# Reading a Nanobody's Grip on CsgC

Look first at a proline. It sits on the curli assembly protein CsgC, at the point where a strand gives way to a loop, and its ring leaves its backbone nitrogen with no hydrogen to offer a partner. What should a binder place against it, and against the greasy strand leading up to it?

Target, CsgC: MRHAAALLVGLAAACGAGDAVAQDGGAVATPSIAIVPTEAGVQITASAVGLGVAEIEGSVEIDRTGGSGTVTTRQNRTLKLSAGQSQDIARTALSLAKGDRISIRVVLRQGGRVVGKAEVSSGEP

Starting binder, a nanobody: DVQLVESGGGSVQAGGSLRLSCAASGKTSSISAMGWFRQAPGKEREGVAAGLRGFSMLYYADSVKGRFTVSLDNAENTVYLQMNSLKPEDTALYYCAAARVLRVPVLSPSNYDYWGQGTQVTVSS

Co-folded model of the target and the binder:
């Protein structure tokens, strides 16, 4: 499986509360990523905010690389949302040392189609 | 509550450098992210650079990458912005901001809870 490499830092400069991807009839939900430092690393919360009543599937993929080794996690959850309602897709605690890099990708799908995306990664060293 | 005080602004010729400092006081243990925003006359406030406390997760606007460096000093509750190769377009009122949670988009003003009064940076031709 080939993946296009993407620099997420530029996308994080985009306007708005998150990136909702329009589909037939309009956007349905907005993805969100929240990060809080912990003693040994970070706690990451991936969530979705409904733009109306919708059932969506959220997935989050987290990659950590560097001297602490490589960790890749993937978590999925089906969410039933109402307008303005936020629900978590996943909450992940991850250790980080100096020099580690992290990449977080959230994708929201409805009926197999992407309806929202959010990505973030640590900047260049 | 949290209070933020900027310093280090001033006037400089194009190509010059300035270093901004922002000290946080009050309930600083609740802060996860700090960063810099700017507003030029007649423009909306825009994100410049920000990062997660305690780790090398740093984010930059495309317009400043390679010229500006943000750094966070956890022990002093201080964020710095080293601005090199300054251009007249960088002229603005620079604000320090802090958030309890780092949220995506990282450089969105709506994701920050606390704000300083601002320090003026003027870059002449």
């Amino acid at each position: 499986m080939r993946h296009a490499a993407a620099l997420l830092v530029g996308l994080a400069a985009a306007c708005g509360a998150g990136d909702a991807v329009a589909q037939d009839g309009g956007a349905v939900a907005t993805p969100s990523i929240a990060i809080v430092p912990t003693e040994a690393g970070v706690q990451i919360t991936a969530s979705a905010v409904g733009l109306g009543v919708a059932e969506i599937e959220g997935s989050v993929e987290i990659d950590r690389t560097g001297g602490s080794g490589t960790v890749t996690t993937r978590q999925n959850r089906t969410l039933k949302l109402s307008a303005g309602q936020s629900q978590d897709i996943a909450r992940t605690a991850l250790s980080l040392a100096k020099g580690d890099r992290i990449s977080i990708r959230v994708v929201l799908r409805q009926g197999g189609r992407v309806v929202g995306k959010a990505e973030v990664s640590s900047g260049e060293p | 509550d949290v209070q933020l005080v900027e310093s280090g602004g001033g006037s400089v010729q194009a190509g010059g450098s300035l270093r901004l400092s922002c000290a946080a006081s009050g309930k600083t243990s609740s802060i996860s992210a700090m960063g810099w925003f700017r507003q030029a006359p007649g423009k909306e406030r825009e994100g410049v650079a920000a990062g997660l406390r305690g780790f090398s997760m740093l984010y930059y606007a495309d317009s400043v990458k390679g010229r500006f460096t943000v750094s966070l000093d956890n022990a002093e509750n201080t964020v710095y912005l080293q601005m090199n190769s300054l251009k007249p377009e960088d002229t603005a009122l620079y604000y320090c901001a802090a958030a309890r949670v780092l949220r995506v988009p990282v450089l969105s003003p709506s994701n920050y809870d606390y704000w300083g009064q601002g320090t003026q940076v003027t870059v002449s031709s």

The proline is P37 of the target. In the starting model, three binder residues pack on it: S32 in CDR1, and L52 and F55 in CDR2. CDR3 runs along the target strand I33 to V36. Residues are numbered sequentially along each chain.

The structures and binding outcomes here are all computed, and only experiments could confirm them. Each trial alters the parent, meaning the best design so far.

## 1. V101->I with V106->L

Is the binder predicted to be a worse one after V101->I and V106->L, both in CDR3, than the parent is?

Result: Yes, it is predicted to bind far worse, so the parent stays. In the parent, V101 packs on target residues A34 and V36, while V106 only grazes V120. With both replacements, the model finds no placement it can trust. Each adds just one carbon, and the contacts explain neither the size of the drop nor which replacement matters.

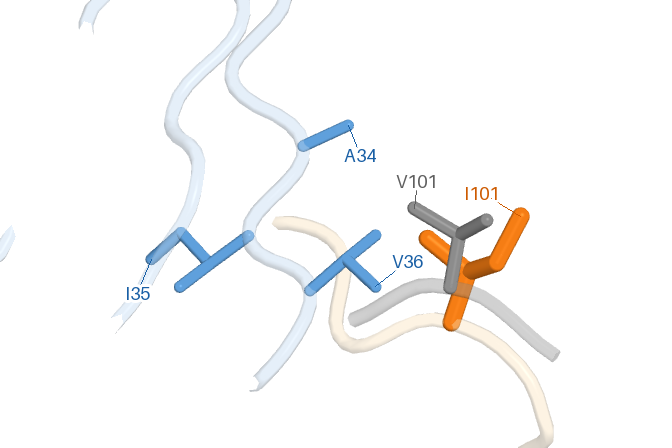
V101->I near target residues A34, I35 and V36, with the old side chain in gray, the new one in orange and the target in blue. The close-ups each come from a single predicted structure, whose polar contacts are dashed; a bond that most other predictions lack is treated as absent in the text.

## 2. F55->H

Can the F55->H variant, altered in CDR2, out-bind the parent in the predictions?

Result: Yes, by a large predicted margin, and it becomes the new parent. F55 packs on P37, G41, V42 and L96 of the target. H55 keeps P37 and G41, and its side chain hydrogen-bonds to the backbone of T38 and G41. Elsewhere, binder Y59 loses its side-chain bond to the backbone of S121. Histidine is both aromatic and polar, which probably suits a loop with open backbone groups.

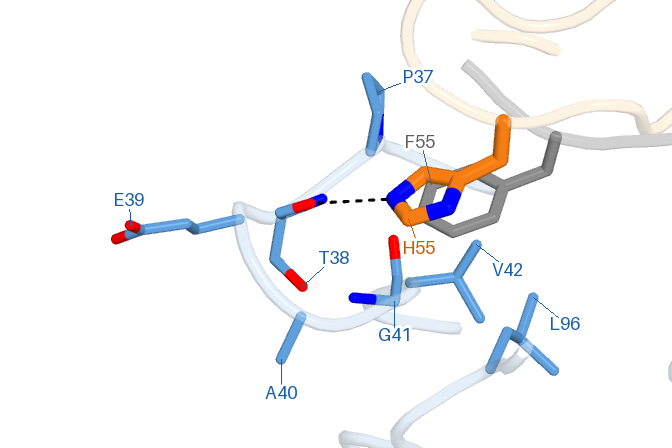
F55->H beside target residues P37, T38, E39, A40, G41, V42 and L96.

## 3. V104->Q

Which better describes the V104->Q variant, altered in CDR3: a stronger predicted binder than the parent, or a weaker one?

Result: A weaker one, by a plain predicted margin, so the parent stays. V104 pairs backbone to backbone with target I33 and packs on I33 and V120. Q104 keeps all of that, adds packing on A118, and gains a side-chain hydrogen bond to the backbone of P31. On paper it has more contacts, so the contacts do not explain the loss.

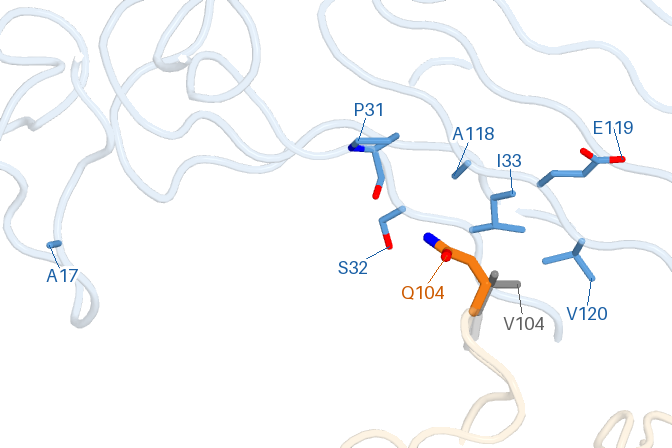
V104->Q beside target residues A17, P31, S32, I33, A118, E119 and V120.

## 4. L102->S

Is the binder predicted to be a worse one after L102->S, in CDR3, than the parent is?

Result: Yes, far worse by prediction, and the parent stays. L102 packs on target I35 and also pairs with it backbone to backbone. With S102, the model no longer settles on a dependable pose. Serine is small and polar, so it likely gives up the greasy packing that leucine offers I35.

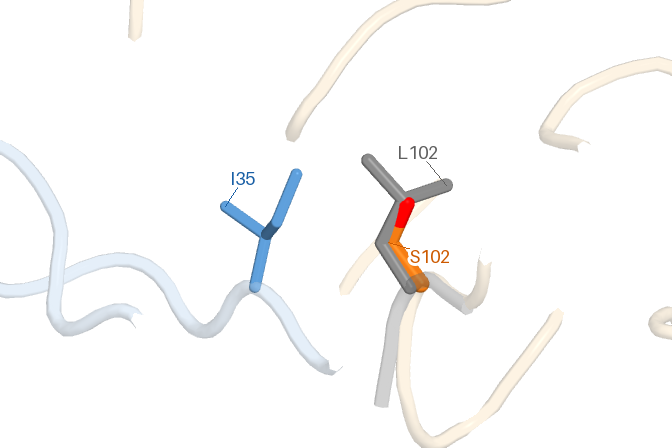
L102->S beside target residue I35.

## 5. H55->F with V101->T

Can the variant carrying H55->F in CDR2 and V101->T in CDR3 out-bind the parent in the predictions?

Result: No, it falls far short by prediction, and the parent stays. F55 packs on P37, G41 and L96 of the target but loses the side-chain bonds to the backbone of T38 and G41. T101 still packs on A34 and V36, and Y59 regains its bond to the backbone of S121. Trial 2 made the reverse change at position 55 alone, so the lost histidine bonds probably contribute. The threonine's share is unknown.

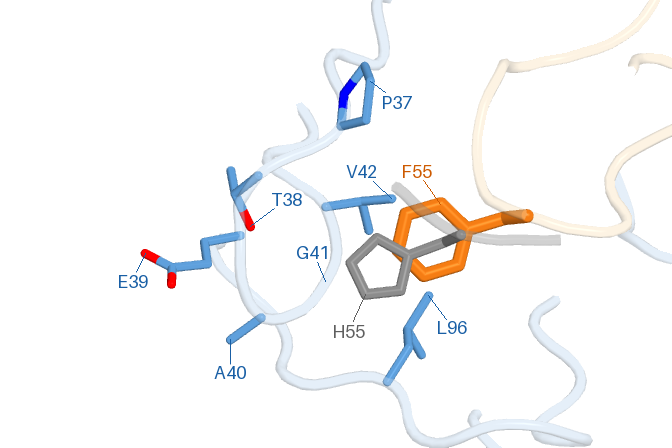
H55->F beside target residues P37, T38, E39, A40, G41, V42 and L96.

## 6. P105->W

Which better describes the P105->W variant, altered in CDR3: a stronger predicted binder than the parent, or a weaker one?

Result: A weaker one, by a large predicted margin, and the parent stays. P105 packs on target A17, next to two glycines. With W105, no reliable pose emerges. Tryptophan is far bulkier than proline, and it may simply not fit here.

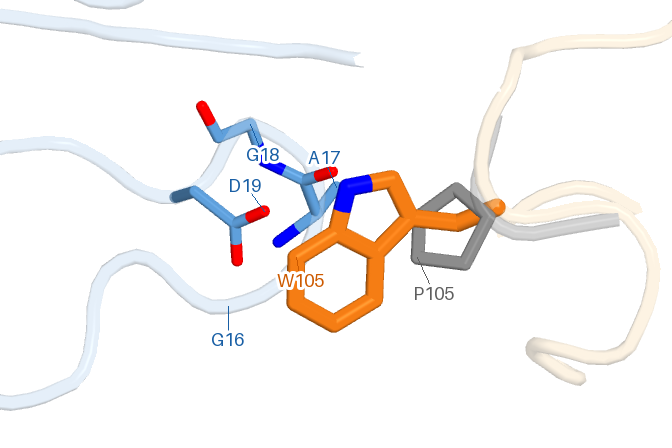
P105->W laid onto the earlier design's pose, beside target residues G16, A17, G18 and D19.

## 7. R53->V

Is the binder predicted to be a worse one after R53->V, in CDR2, than the parent is?

Result: No, it is predicted to bind about the same, and the parent stays. R53 has only marginal contact with target P37, and so does V53. A long charged side chain becomes a short greasy one, yet little changes, probably because so little of the interface rests on this side chain.

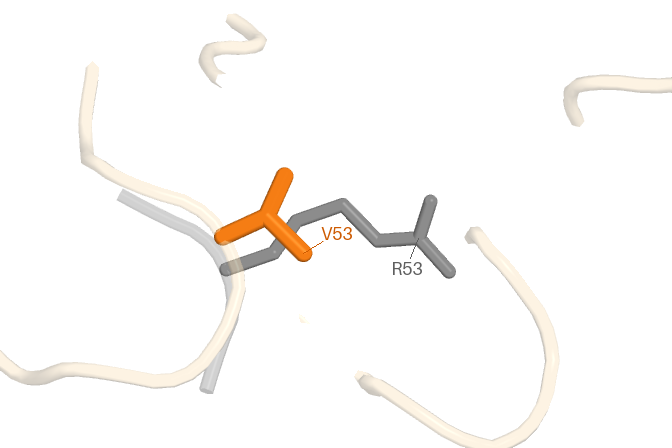
R53->V, with no target residue close enough to be drawn.

## 8. L102->I

Can the L102->I variant, altered in CDR3, out-bind the parent in the predictions?

Result: No, it falls far short by prediction, and the parent stays. L102 packs on target I35 and pairs with its backbone; I102 yields no pose the model trusts. Isoleucine is as greasy as leucine and has the same number of atoms, so greasiness alone cannot be the requirement. The different branching of the side chain may be what matters.

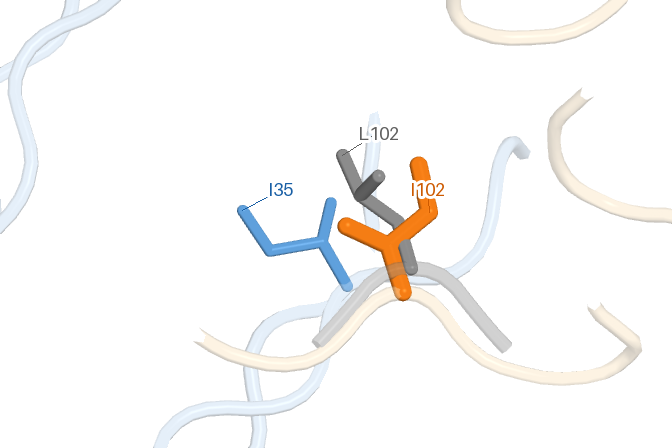
L102->I laid onto the earlier design's pose, beside target residue I35.

## 9. L52->T with R53->K

Which better describes the variant with L52->T and R53->K, both in CDR2: a stronger predicted binder than the parent, or a weaker one?

Result: A weaker one, by a large predicted margin, and the parent stays. L52 packs on target I35 and P37, while R53 hardly meets P37. With both replacements, the predicted pose is no longer credible. Threonine is smaller and more polar than leucine, which may cost packing, but this trial cannot separate the two changes.

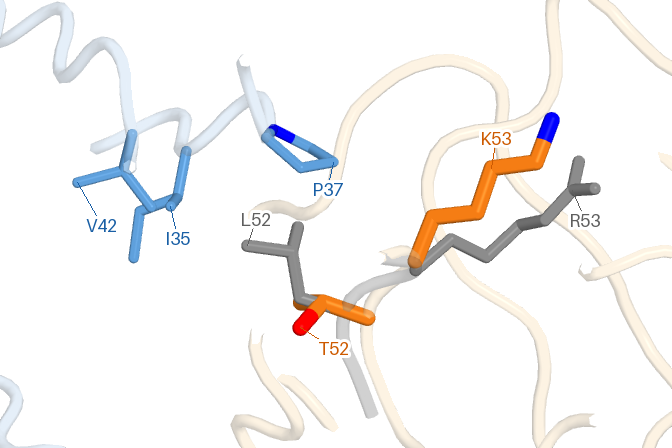
L52->T and R53->K beside target residues I35, P37 and V42.

## 10. Y59->F

Is the binder predicted to be a worse one after Y59->F, in CDR2, than the parent is?

Result: No, it is predicted to bind better, by a plain margin, and it becomes the new parent. Y59 packs only on target S122; F59 packs on V120, S121 and S122. Binder L52 also gains contact with V42, while M57 loses S122. The replacement removes one hydroxyl, and a fully greasy ring probably suits V120 better.

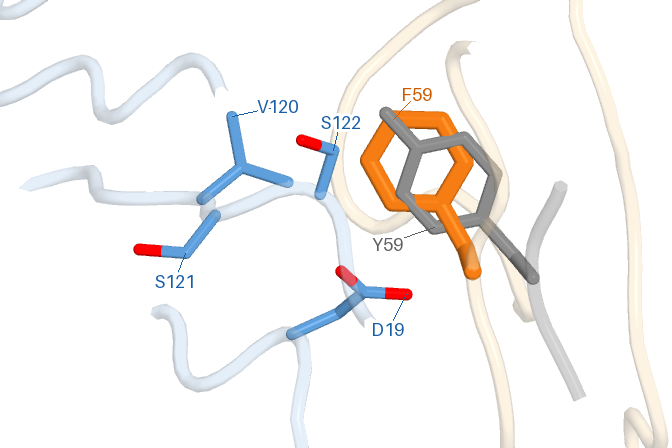
Y59->F beside target residues D19, V120, S121 and S122.

## 11. V101->I

Can the V101->I variant, this time without a partner replacement, out-bind the parent in the predictions?

Result: No, it ties by prediction, and the parent stays. V101 and I101 both pack on target A34 and V36. One more carbon on an already greasy side chain seems to make little difference here.

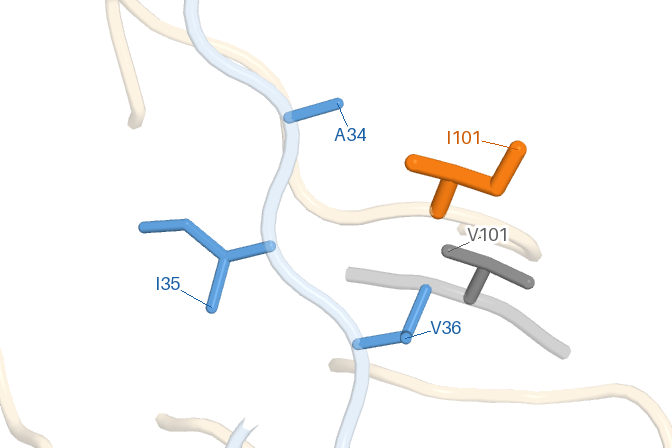
V101->I beside target residues A34, I35 and V36.

## 12. L52->Y with R53->T

Which better describes the variant with L52->Y and R53->T, both in CDR2: a stronger predicted binder than the parent, or a weaker one?

Result: A weaker one, by a large predicted margin, and the parent stays. L52 now packs on I35, P37 and V42 of the target, while R53 still only skirts P37. The altered pair leaves the model without a firm pose. Tyrosine is larger than leucine and may crowd this spot, though the threonine's part is not isolated.

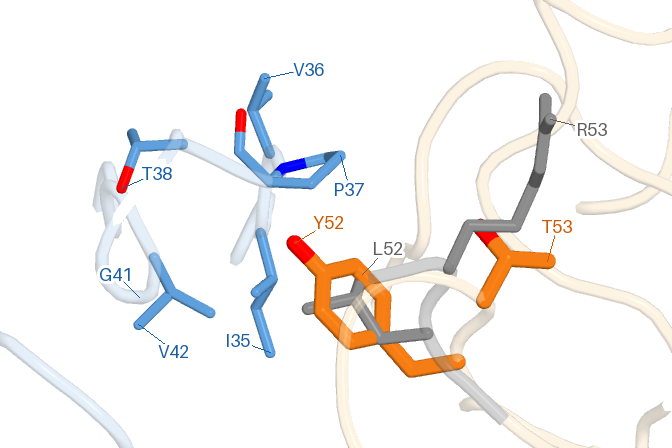
L52->Y and R53->T beside target residues I35, V36, P37, T38, G41 and V42.

## 13. V104->Q

Is the binder predicted to be a worse one after V104->Q, now in a parent carrying F59, than that parent is?

Result: No, it is predicted to bind about the same, and the parent stays. Q104 again keeps the backbone pairing with target I33, packs on I33, A118 and V120, and bonds through its side chain to the backbone of P31. Binder M57 also regains S122. The contacts at position 104 match those in trial 3, so they do not explain why the result is milder.

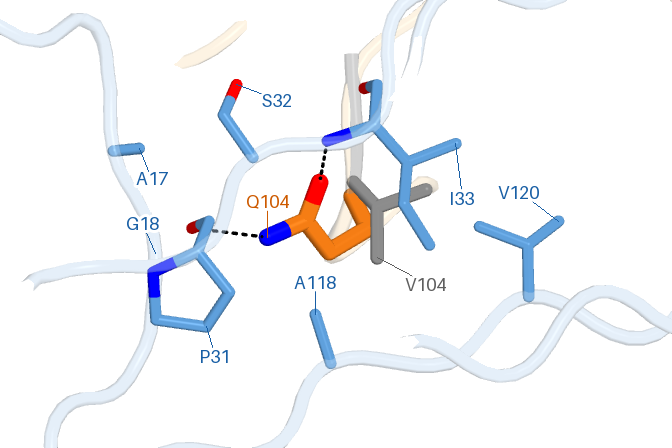
V104->Q beside target residues A17, G18, P31, S32, I33, A118 and V120.

## 14. L52->A

Can the L52->A variant, altered in CDR2, out-bind the parent in the predictions?

Result: No, it falls far short by prediction, and the parent stays. L52 packs on I35, P37 and V42 of the target; with A52, the model has no pose to stand behind. This replacement comes alone, so the loss belongs to position 52. Alanine is probably too small to fill leucine's place.

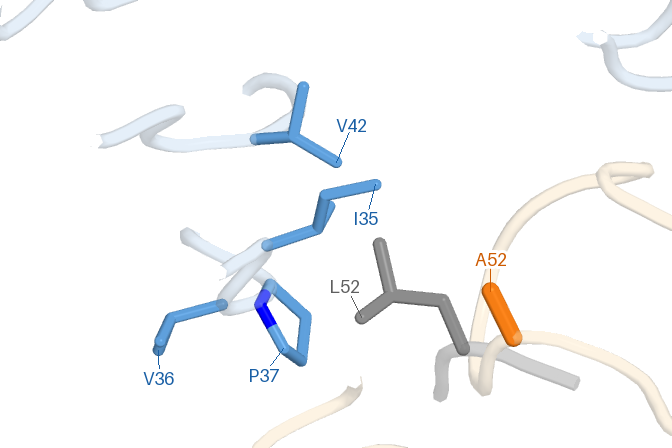
L52->A beside target residues I35, V36, P37 and V42.

## 15. R53->V with V104->Y

Which better describes the variant with R53->V in CDR2 and V104->Y in CDR3: a stronger predicted binder than the parent, or a weaker one?

Result: A stronger one, by a plain predicted margin, and it becomes the new parent. V53 still has only slight contact with target P37. Y104 keeps the backbone pairing with I33 and packs on A17, G18, I33, A118, E119 and V120, where V104 reached only I33 and V120. Binder V106 gains V120. Tyrosine's large ring probably helps, since R53->V alone made little difference in an earlier parent, but the pair is not separated here.

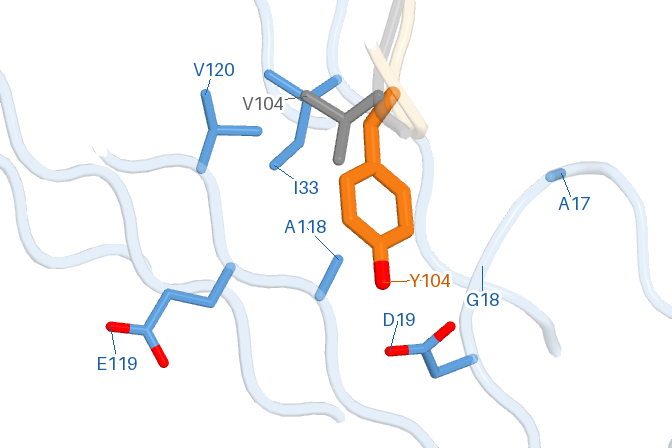
V104->Y beside target residues A17, G18, D19, I33, A118, E119 and V120.

## What this target wants from a binder

The last parent is the overall best, predicted to bind far better than the starting design. It carries V53, H55, F59 and Y104.

Final binder: DVQLVESGGGSVQAGGSLRLSCAASGKTSSISAMGWFRQAPGKEREGVAAGLVGHSMLFYADSVKGRFTVSLDNAENTVYLQMNSLKPEDTALYYCAAARVLRYPVLSPSNYDYWGQGTQVTVSS

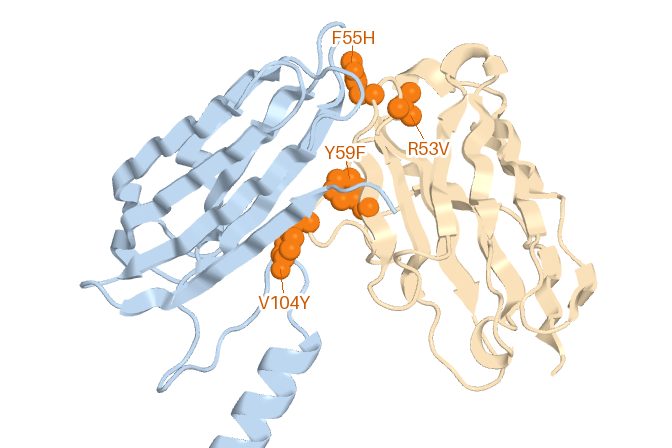
The whole final complex, with the target in pale blue, the binder in pale orange and the side chains that differ from the start as orange spheres.

The predictions favor leucine at binder positions 52 and 102, the two residues that pack on target I35. Alanine fails at 52, as do threonine and tyrosine in paired trials; serine and even isoleucine fail at 102. Avoid disturbing either.

Against the loop from T38 to G41, they favor a side chain that can both pack and hydrogen-bond, as H55 does. Against V120 to S122, they favor the plain aromatic ring of F59. At 104, a broad aromatic looks best beside A17, I33 and V120, though Y104 was tried only together with V53; glutamine there gives no gain.

Position 101 accepts valine or isoleucine against A34 and V36, while threonine's effect remains unresolved. Position 53 matters little when arginine becomes valine. At 105, keep the compact proline and avoid tryptophan.